The starting design is a 69-residue helical minibinder that lays its second helix against a helical face of a bacterial DUF86 domain-containing protein. All structures and verdicts on binding here come from calculation, not from experiment.

Target sequence: MSRRDPLIRVHHMLGNAREAVNMVRGRSRNDLETDRMLNLALVRLMEVIGEAAARVPADFQAGYNQVPWRDIADLRNRLIHGYDAINFDILWTIIQDDLPPLIRHLEAIVSEKT

Starting binder sequence: EALRRRGPGFEFRQKVLQLVAPEEGNEEAAREWERAYEDARENPEDYSPSARRALRSGMRRIRAARRRR

The two are predicted to dock like this:
């Protein structure tokens, strides 16, 4: 696949989302705030997911509107441009509630295309 | 029936907005935060308790920053 193949971006999103979910397994919301290595790693994973989403072509995005591509890309923009401090309640909720459904949607895309 | 009045993507979009509080001096970001805060007061059922707490916390930071000007 070429570097511009949308499935390459989808695989990057999928792998990093799975890693983020795995990394918080058995952890608490408080761990996320107090373990600096954990929160830095999770922020980096979220940034990579958003970067990959931003690079998916618009026509591919339109075909899979169950994935919130623009909001995922915007998440990366907010983390990189950082205003003051990350709201760890919100980051925790995104990882716990939004990443698992995202993983399922991305898996479906990969399955459909292969 | 429709999900919340705003649809299923609304909650995720609000979380993205609230993930990083506005930096001091960034009035465009502060106004965006204020609009969400006011919306949550008018439509509390569209926001989770954690989202409402985050909006209140960010408003305290915005107000404190404005007082330092």
């Amino acid at each position: 696949m070429s570097r511009r193949d949308p499935l390459i971006r989808v695989h990057h999103m999928l792998g990093n989302a799975r890693e983020a979910v795995n990394m918080v397994r058995g952890r608490s919301r408080n761990d996320l705030e107090t373990d600096r290595m954990l929160n830095l790693a999770l922020v980096r994973l979220m940034e990579v997911i958003g970067e990959a989403a931003a690079r998916v072509p618009a026509d591919f995005q339109a075909g899979y509107n169950q994935v919130p591509w623009r909001d995922i890309a915007d998440l990366r923009n907010r983390l990189i441009h950082g205003y003051d401090a990350i709201n760890f309640d919100i980051l925790w909720t995104i990882i716990q509630d939004d990443l698992p459904p995202l993983i399922r949607h991305l898996e479906a895309i990969v399955s459909e295309k292969t | 029936e429709a999900l919340r009045r705003r649809g299923p993507g609304f909650e995720f979009r609000q979380k993205v907005l609230q993930l990083v509080a506005p930096e001091e001096g960034n009035e465009e970001a502060a106004r965006e935060w204020e609009r969400a805060y006011e919306d949550a007061r008018e439509n509390p059922e569209d926001y989770s308790p954690s989202a409402r707490r985050a909006l209140r916390s960010g408003m305290r930071r915005i107000r404190a920053a404005r007082r330092r000007r």

The binder's Phe12, Val16 and Leu19 cover a nonpolar stretch of the target that includes Ile72, Leu75, Leu79 and Ile90, and its Val20 follows in a loop. Salt bridges join binder Lys15 to target Asp98 and binder Glu32 to target Arg78. Every replacement is made in the binder, and each step starts from the best design so far, the parent.

## Step 1: Positions 11 and 50

What comes of changing glutamate 11 to glutamine and serine 50 to glutamate?

Predicted binding is improved, and this design becomes the parent. Position 11 has no lasting target contact in either form. In the fourth helix, Ser50 only grazes the target's Thr93, while the longer Glu50 also brushes Asp89 and Ile90. Some contacts elsewhere are lost, so the gain has no clear explanation, and neither replacement can be credited alone.

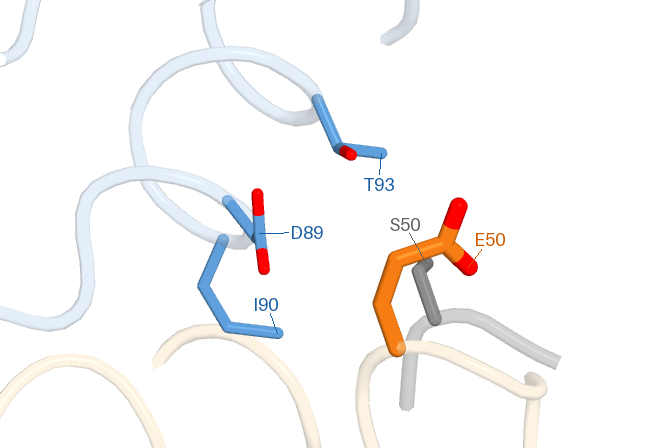
Serine 50 to glutamate, with the old side chain gray, the new one orange, and target Asp89, Ile90 and Thr93 blue. In every panel, a dashed line is a polar contact in that particular model; some don't hold up in repeat predictions, and the text doesn't count them.

## Step 2: Position 23

How does glutamate 23 to tyrosine fare?

It is disfavored by the calculation. This loop residue goes from skimming the target's His81 to resting on Gly82, and binder Arg61 gains a salt bridge to target Asp84. However, binder Val20 loses target Arg78 and Ala85, suggesting that the ring unsettles the loop.

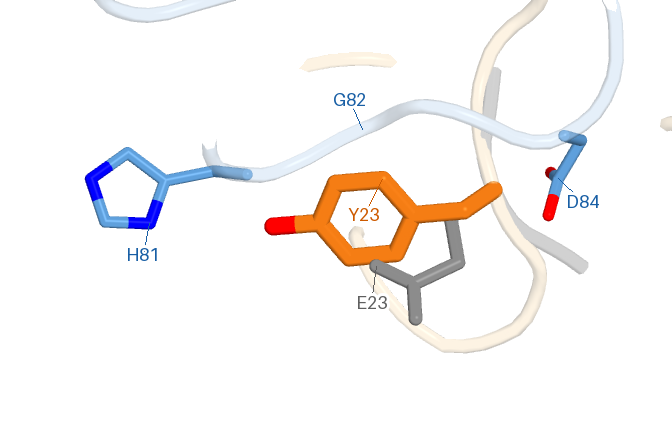
Glutamate 23 to tyrosine, beside target His81, Gly82 and Asp84.

## Step 3: Position 32

What does glutamate 32 to tryptophan do in the third helix?

Predicted binding is greatly reduced. Glu32 pairs with the target's positively charged Arg78, and the variant cannot be placed reliably. Trading that salt bridge for a bulky, neutral ring is the likely cause.

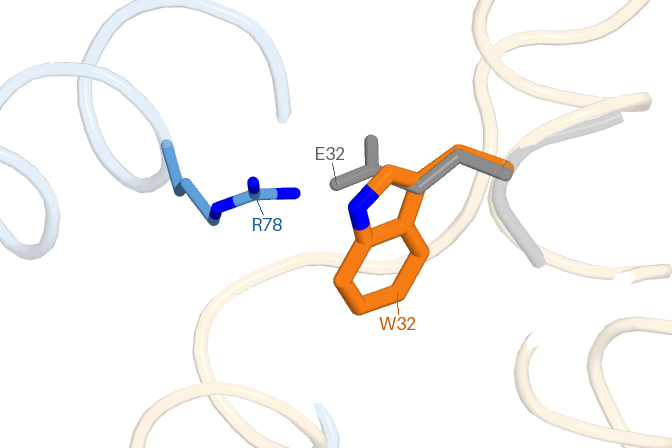
Glutamate 32 to tryptophan, overlaid on the parent's pose near target Arg78.

## Step 4: Position 6

What follows from arginine 6 to threonine, in the first helix?

The variant is inferior by the score. Neither side chain holds a contact with the target. Binder Leu17 regains a backbone hydrogen bond to target Arg78, while binder Val20 leaves target Leu79; these shifts do not clearly explain the result.

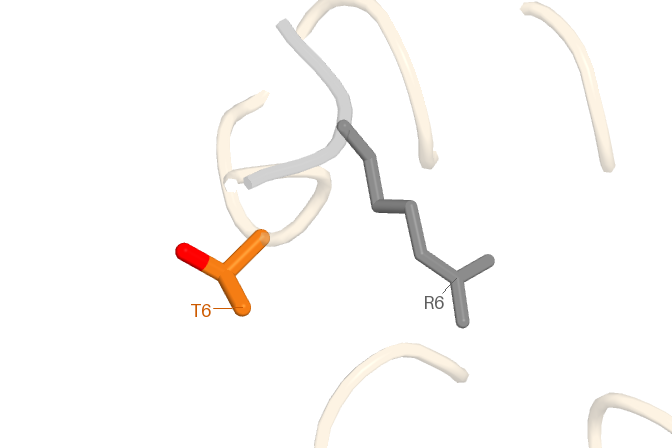
Arginine 6 to threonine, with the parent overlaid on the new pose and no target residue close enough to draw.

## Step 5: Position 16

How does the interface respond to valine 16 to aspartate?

The calculation strongly disfavors it. Val16 lies against the target's Asp74 and Leu75, whereas the variant finds no dependable binding position. A carboxylate here would probably be partly buried next to another negative charge.

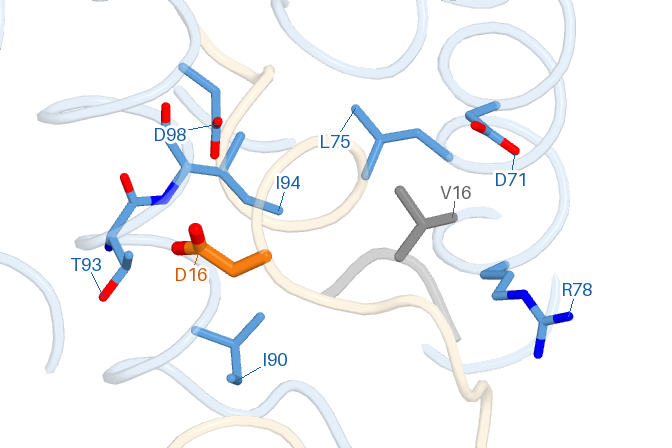
Valine 16 to aspartate, overlaid on the parent's pose, with target residues including Asp71, Leu75 and Arg78.

## Step 6: Positions 12 and 19

What about phenylalanine 12 to tyrosine together with leucine 19 to tyrosine?

The pair is far inferior by the score, and its placement is uncertain. In the parent, Phe12 sits among the target's Pro68, Asp71, Ile72 and Asp98, and Leu19 among Leu75, Leu79, Ile90 and Leu91. Added hydroxyls and bulk may not fit these sites, though either replacement could be responsible.

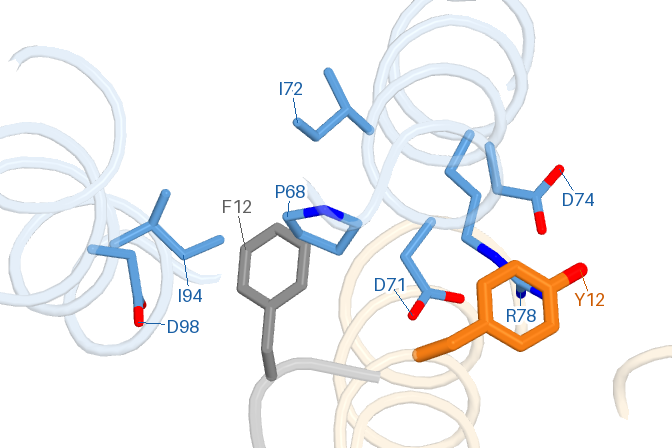
Phenylalanine 12 to tyrosine, overlaid on the parent's pose near target Pro68, Asp71, Ile72 and Asp98.

## Step 7: Positions 13 and 50

Where do arginine 13 to histidine and glutamate 50 to asparagine lead?

Predicted binding is reduced. His13 stays against the target's Asp71 and adds a hydrogen bond to it, but Asn50 gives up the light contact with target Asp89, Ile90 and Thr93. Its shorter reach may matter, although the two replacements are not tested apart.

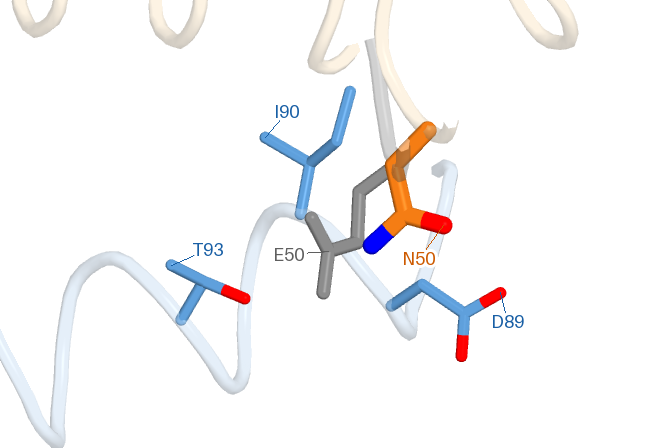
Glutamate 50 to asparagine, with target Asp89, Ile90 and Thr93.

## Step 8: Position 16

What is the effect of valine 16 to asparagine?

It is heavily disfavored by the calculation. Valine's fit against target Asp74 and Leu75 gives way to a complex that cannot be modelled with confidence. Since asparagine is neutral, charge alone is unlikely to explain the aspartate result; the site seems to prefer a nonpolar surface.

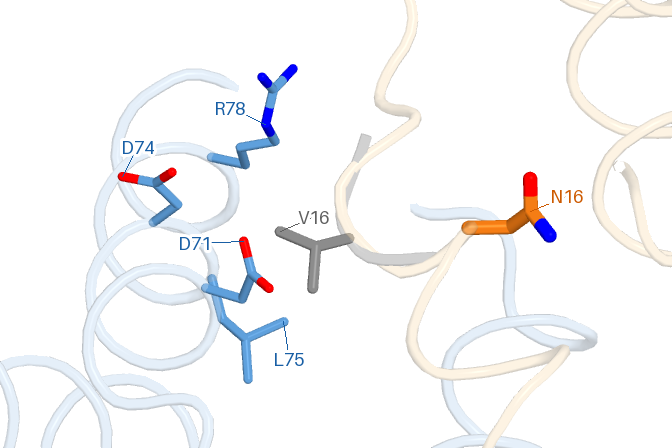
Valine 16 to asparagine, overlaid on the parent's pose among target Asp71, Asp74, Leu75 and Arg78.

## Step 9: Positions 20 and 50

How do valine 20 to isoleucine and glutamate 50 to serine compare with the parent?

Together they are inferior by the score. Ile20 keeps the target's Arg78, Gly82 and Ala85 and exchanges Leu79 for Ile86, while Ser50 loses glutamate's light touch on the target. This fits a preference for Glu50, but isoleucine may share the cost.

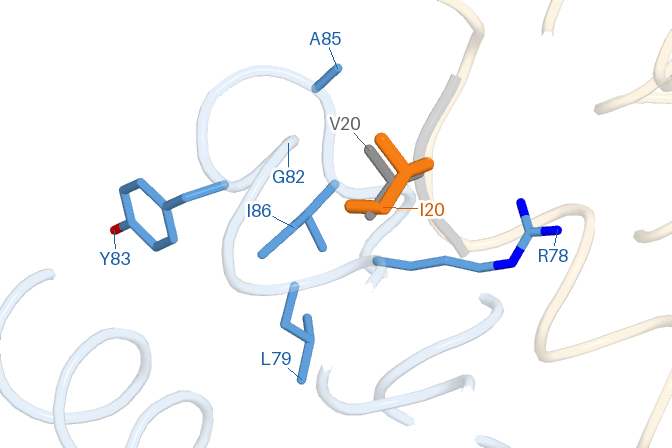
Valine 20 to isoleucine, near target Arg78, Leu79, Gly82, Ala85 and Ile86.

## Step 10: Position 50

What does glutamate 50 to tryptophan do on its own?

Predicted binding is reduced. The ring settles on the target's Ile90, where glutamate lightly spans Asp89, Ile90 and Thr93. This partly polar patch may suit a flexible polar side chain better than a large aromatic one.

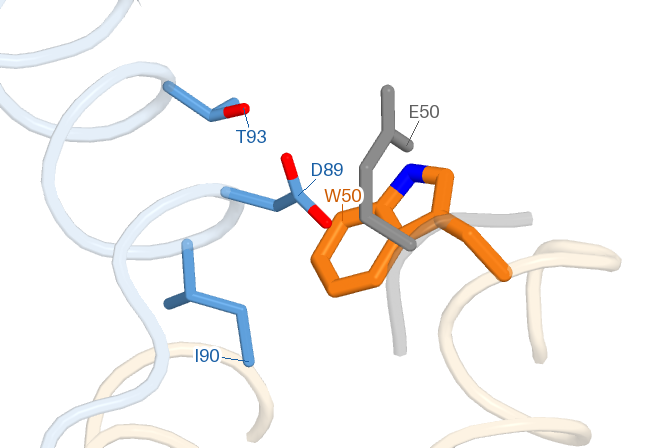
Glutamate 50 to tryptophan, beside target Asp89, Ile90 and Thr93.

## Step 11: Positions 19 and 20

What results from leucine 19 to methionine with valine 20 to alanine?

The calculation disfavors the combination. Met19 preserves leucine's contacts, but Ala20 keeps only the target's Gly82, losing Arg78, Leu79 and Ala85. The backbone hydrogen bond between binder Ala21 and target Ala85 also goes. The contacts point toward alanine being too small, without ruling out a cost from methionine.

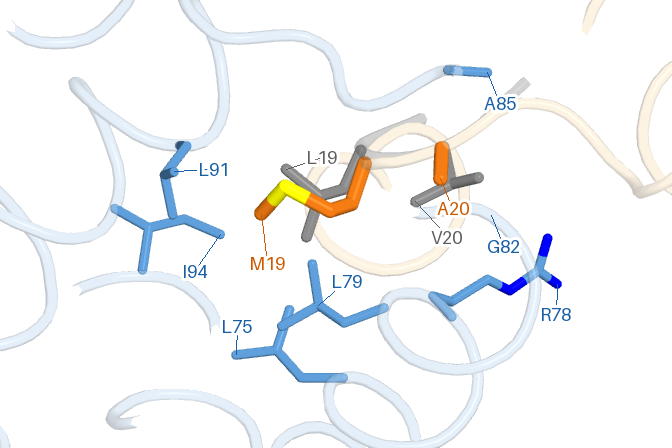
Leucine 19 to methionine and valine 20 to alanine, near target Leu75, Arg78, Leu79, Gly82 and Ala85.

## Step 12: Positions 16 and 51

How do valine 16 to glutamine and alanine 51 to methionine fare?

They are inferior by the score. Gln16 hydrogen-bonds to the backbone of target Asp71 and Leu75 and leans on Leu75 and Arg78, while Met51 loses alanine's faint contact with target Ile90. Binder Phe12, Lys15 and Val20 each shed some packing, which may outweigh the contacts gained.

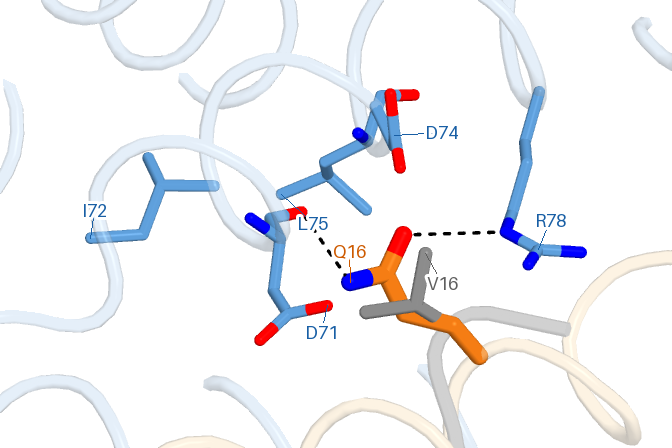
Valine 16 to glutamine, among target Asp71, Ile72, Asp74, Leu75 and Arg78.

## Step 13: Position 15

What happens on changing lysine 15 to phenylalanine?

Predicted binding is sharply reduced, and no trustworthy arrangement emerges. Lys15 lays its carbon chain along the target's Ile90, Thr93 and Ile94 and pairs its charged tip with Asp98. A rigid, neutral ring presumably cannot do both jobs.

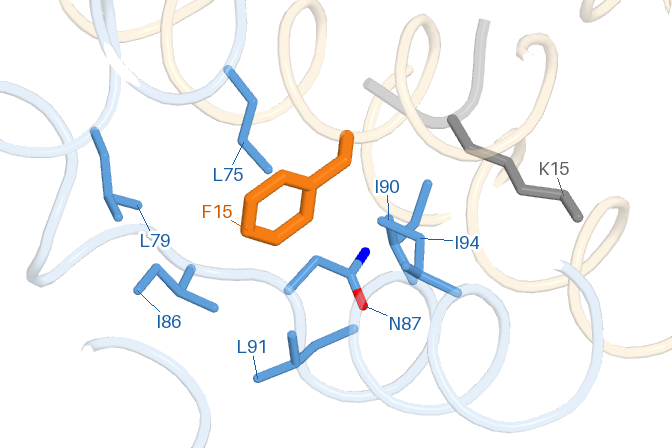
Lysine 15 to phenylalanine, with target residues including Leu75, Ile90, Leu91 and Ile94.

## Step 14: Position 18

What comes of glutamine 18 to arginine?

It is favored by the calculation and is carried forward. Like glutamine, Arg18 only grazes the target's Asn87 and Ile90. Elsewhere, binder Phe12 gains target Ile94 and binder Glu50 gains target Asp89, while the binder's loop loses contact with target Leu79 and Ala85. The benefit may be indirect, or reflect added positive charge near an acidic surface.

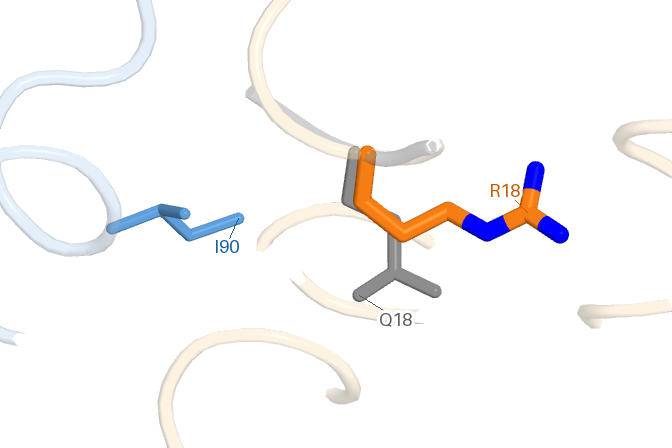
Glutamine 18 to arginine, beside target Ile90.

## Step 15: Position 51

How does the design respond to alanine 51 to valine?

The variant is superior by the score and becomes the parent. Both residues make only glancing contact with the target's Ile90, so the contacts leave the gain unexplained.

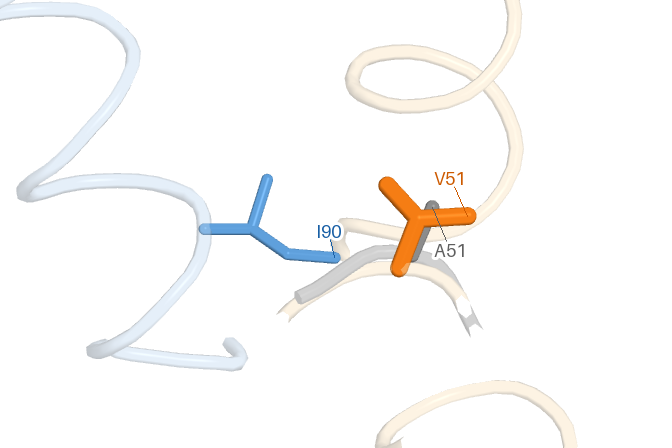
Alanine 51 to valine, near target Ile90.

## Step 16: Positions 9 and 17

What do glycine 9 to tyrosine and leucine 17 to tryptophan do together?

Predicted binding is greatly reduced. Gly9 just brushes the target's Asp71, whereas Tyr9 lies along Asn65 through Pro68 and hydrogen-bonds to the backbone there. Trp17 rests on target Arg78, replacing the backbone hydrogen bond Leu17 makes in this parent. Meanwhile, binder Glu50 loses target Asp89, Ile90 and Thr93, and binder Glu23 nears the like-charged target Asp84. The added bulk may shift the binder, costing more than it gains.

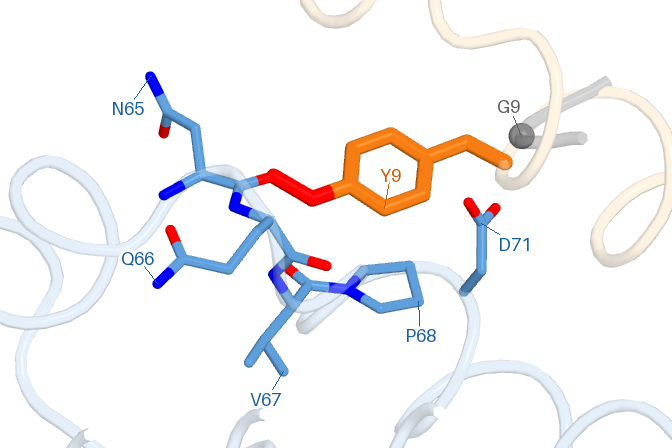
Glycine 9 to tyrosine, with target Asn65, Gln66, Val67, Pro68 and Asp71.

## Step 17: Position 9

What about glycine 9 to arginine alone?

Predicted binding is essentially unchanged, and the parent stays. Arg9 reaches the target's Pro68 and hydrogen-bonds to the backbone of Asn65, while binder Leu17 loses its bond to target Arg78. These effects may cancel. Position 9 evidently has room for a long, flexible side chain.

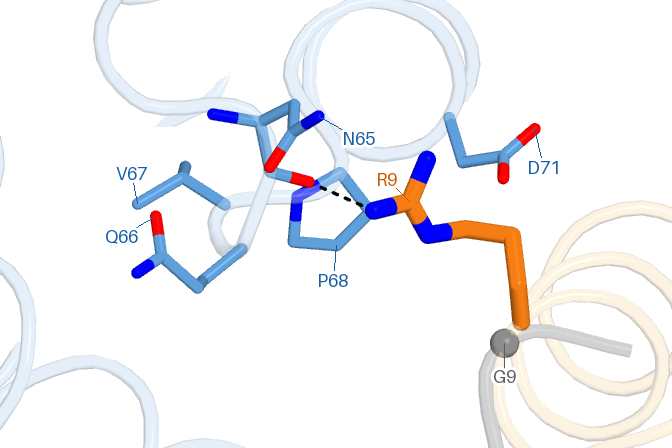
Glycine 9 to arginine, with target Asn65, Gln66, Val67, Pro68 and Asp71.

## Step 18: Position 19

What is the effect of leucine 19 to glutamate?

The calculation strongly disfavors it and yields no reliable placement. Leu19 nestles among the target's Leu79, Ile90 and Leu91, its backbone hydrogen-bonded to that of Asn87. Burying a charge in this nonpolar hollow is probably costly.

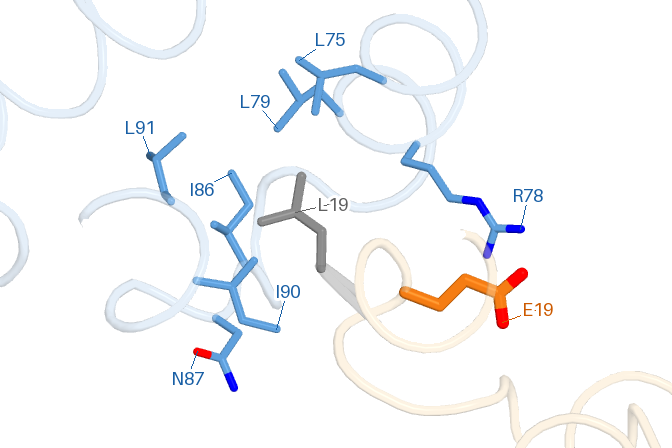
Leucine 19 to glutamate, overlaid on the parent's pose near target Leu79, Asn87, Ile90 and Leu91.

## Step 19: Position 16

How does valine 16 to tyrosine fare?

It is inferior by the score. Tyr16 keeps valine's contacts with target Asp71, Asp74 and Leu75 and hydrogen-bonds to the aspartates. Yet binder Leu17 loses its bond to target Arg78, and binder Glu50 loses target Ile90 and Thr93, suggesting that the ring fits only by displacing other parts of the interface.

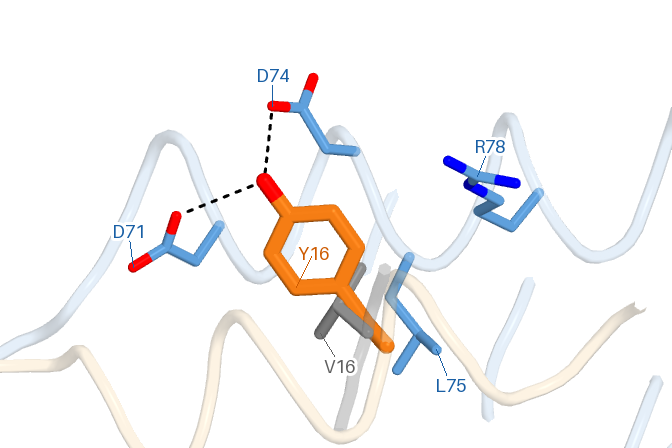
Valine 16 to tyrosine, among target Asp71, Asp74, Leu75 and Arg78.

## The resulting design

The best design is the one from step 15, far superior to the start by the score. It carries glutamate 11 to glutamine, glutamine 18 to arginine, serine 50 to glutamate and alanine 51 to valine, and its interface is predicted with confidence.

Final binder sequence: EALRRRGPGFQFRQKVLRLVAPEEGNEEAAREWERAYEDARENPEDYSPEVRRALRSGMRRIRAARRRR

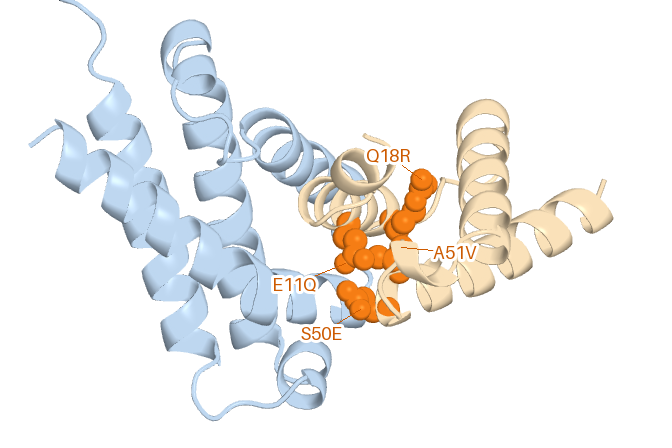
The whole final complex, with the target pale blue, the binder pale orange and side chains that differ from the start as orange spheres.

## What does this target want from a binder?

The predictions favor a nonpolar ridge of binder Phe12, Val16 and Leu19 along the target's helices, continued by Val20 in the loop. At position 16, valine outranks everything tried, even side chains that add hydrogen bonds. Around the ridge, they favor complementary charges: binder Lys15 with target Asp98, and binder Glu32, which starts out paired with target Arg78.

The fourth helix supplies another patch. In the final model, binder Glu50 hydrogen-bonds to target Thr93, binder Arg53 pairs with target Asp89, and binder Ala54 rests on target Ile90. Arg18 and Val51 are also favored in the binder, though they scarcely touch the target.

The predictions argue against short polar residues at binder position 16, a negative charge at 19, and aromatic rings in place of Lys15 or Glu32. They also warn against bulky replacements that win local contacts while loosening the interface elsewhere.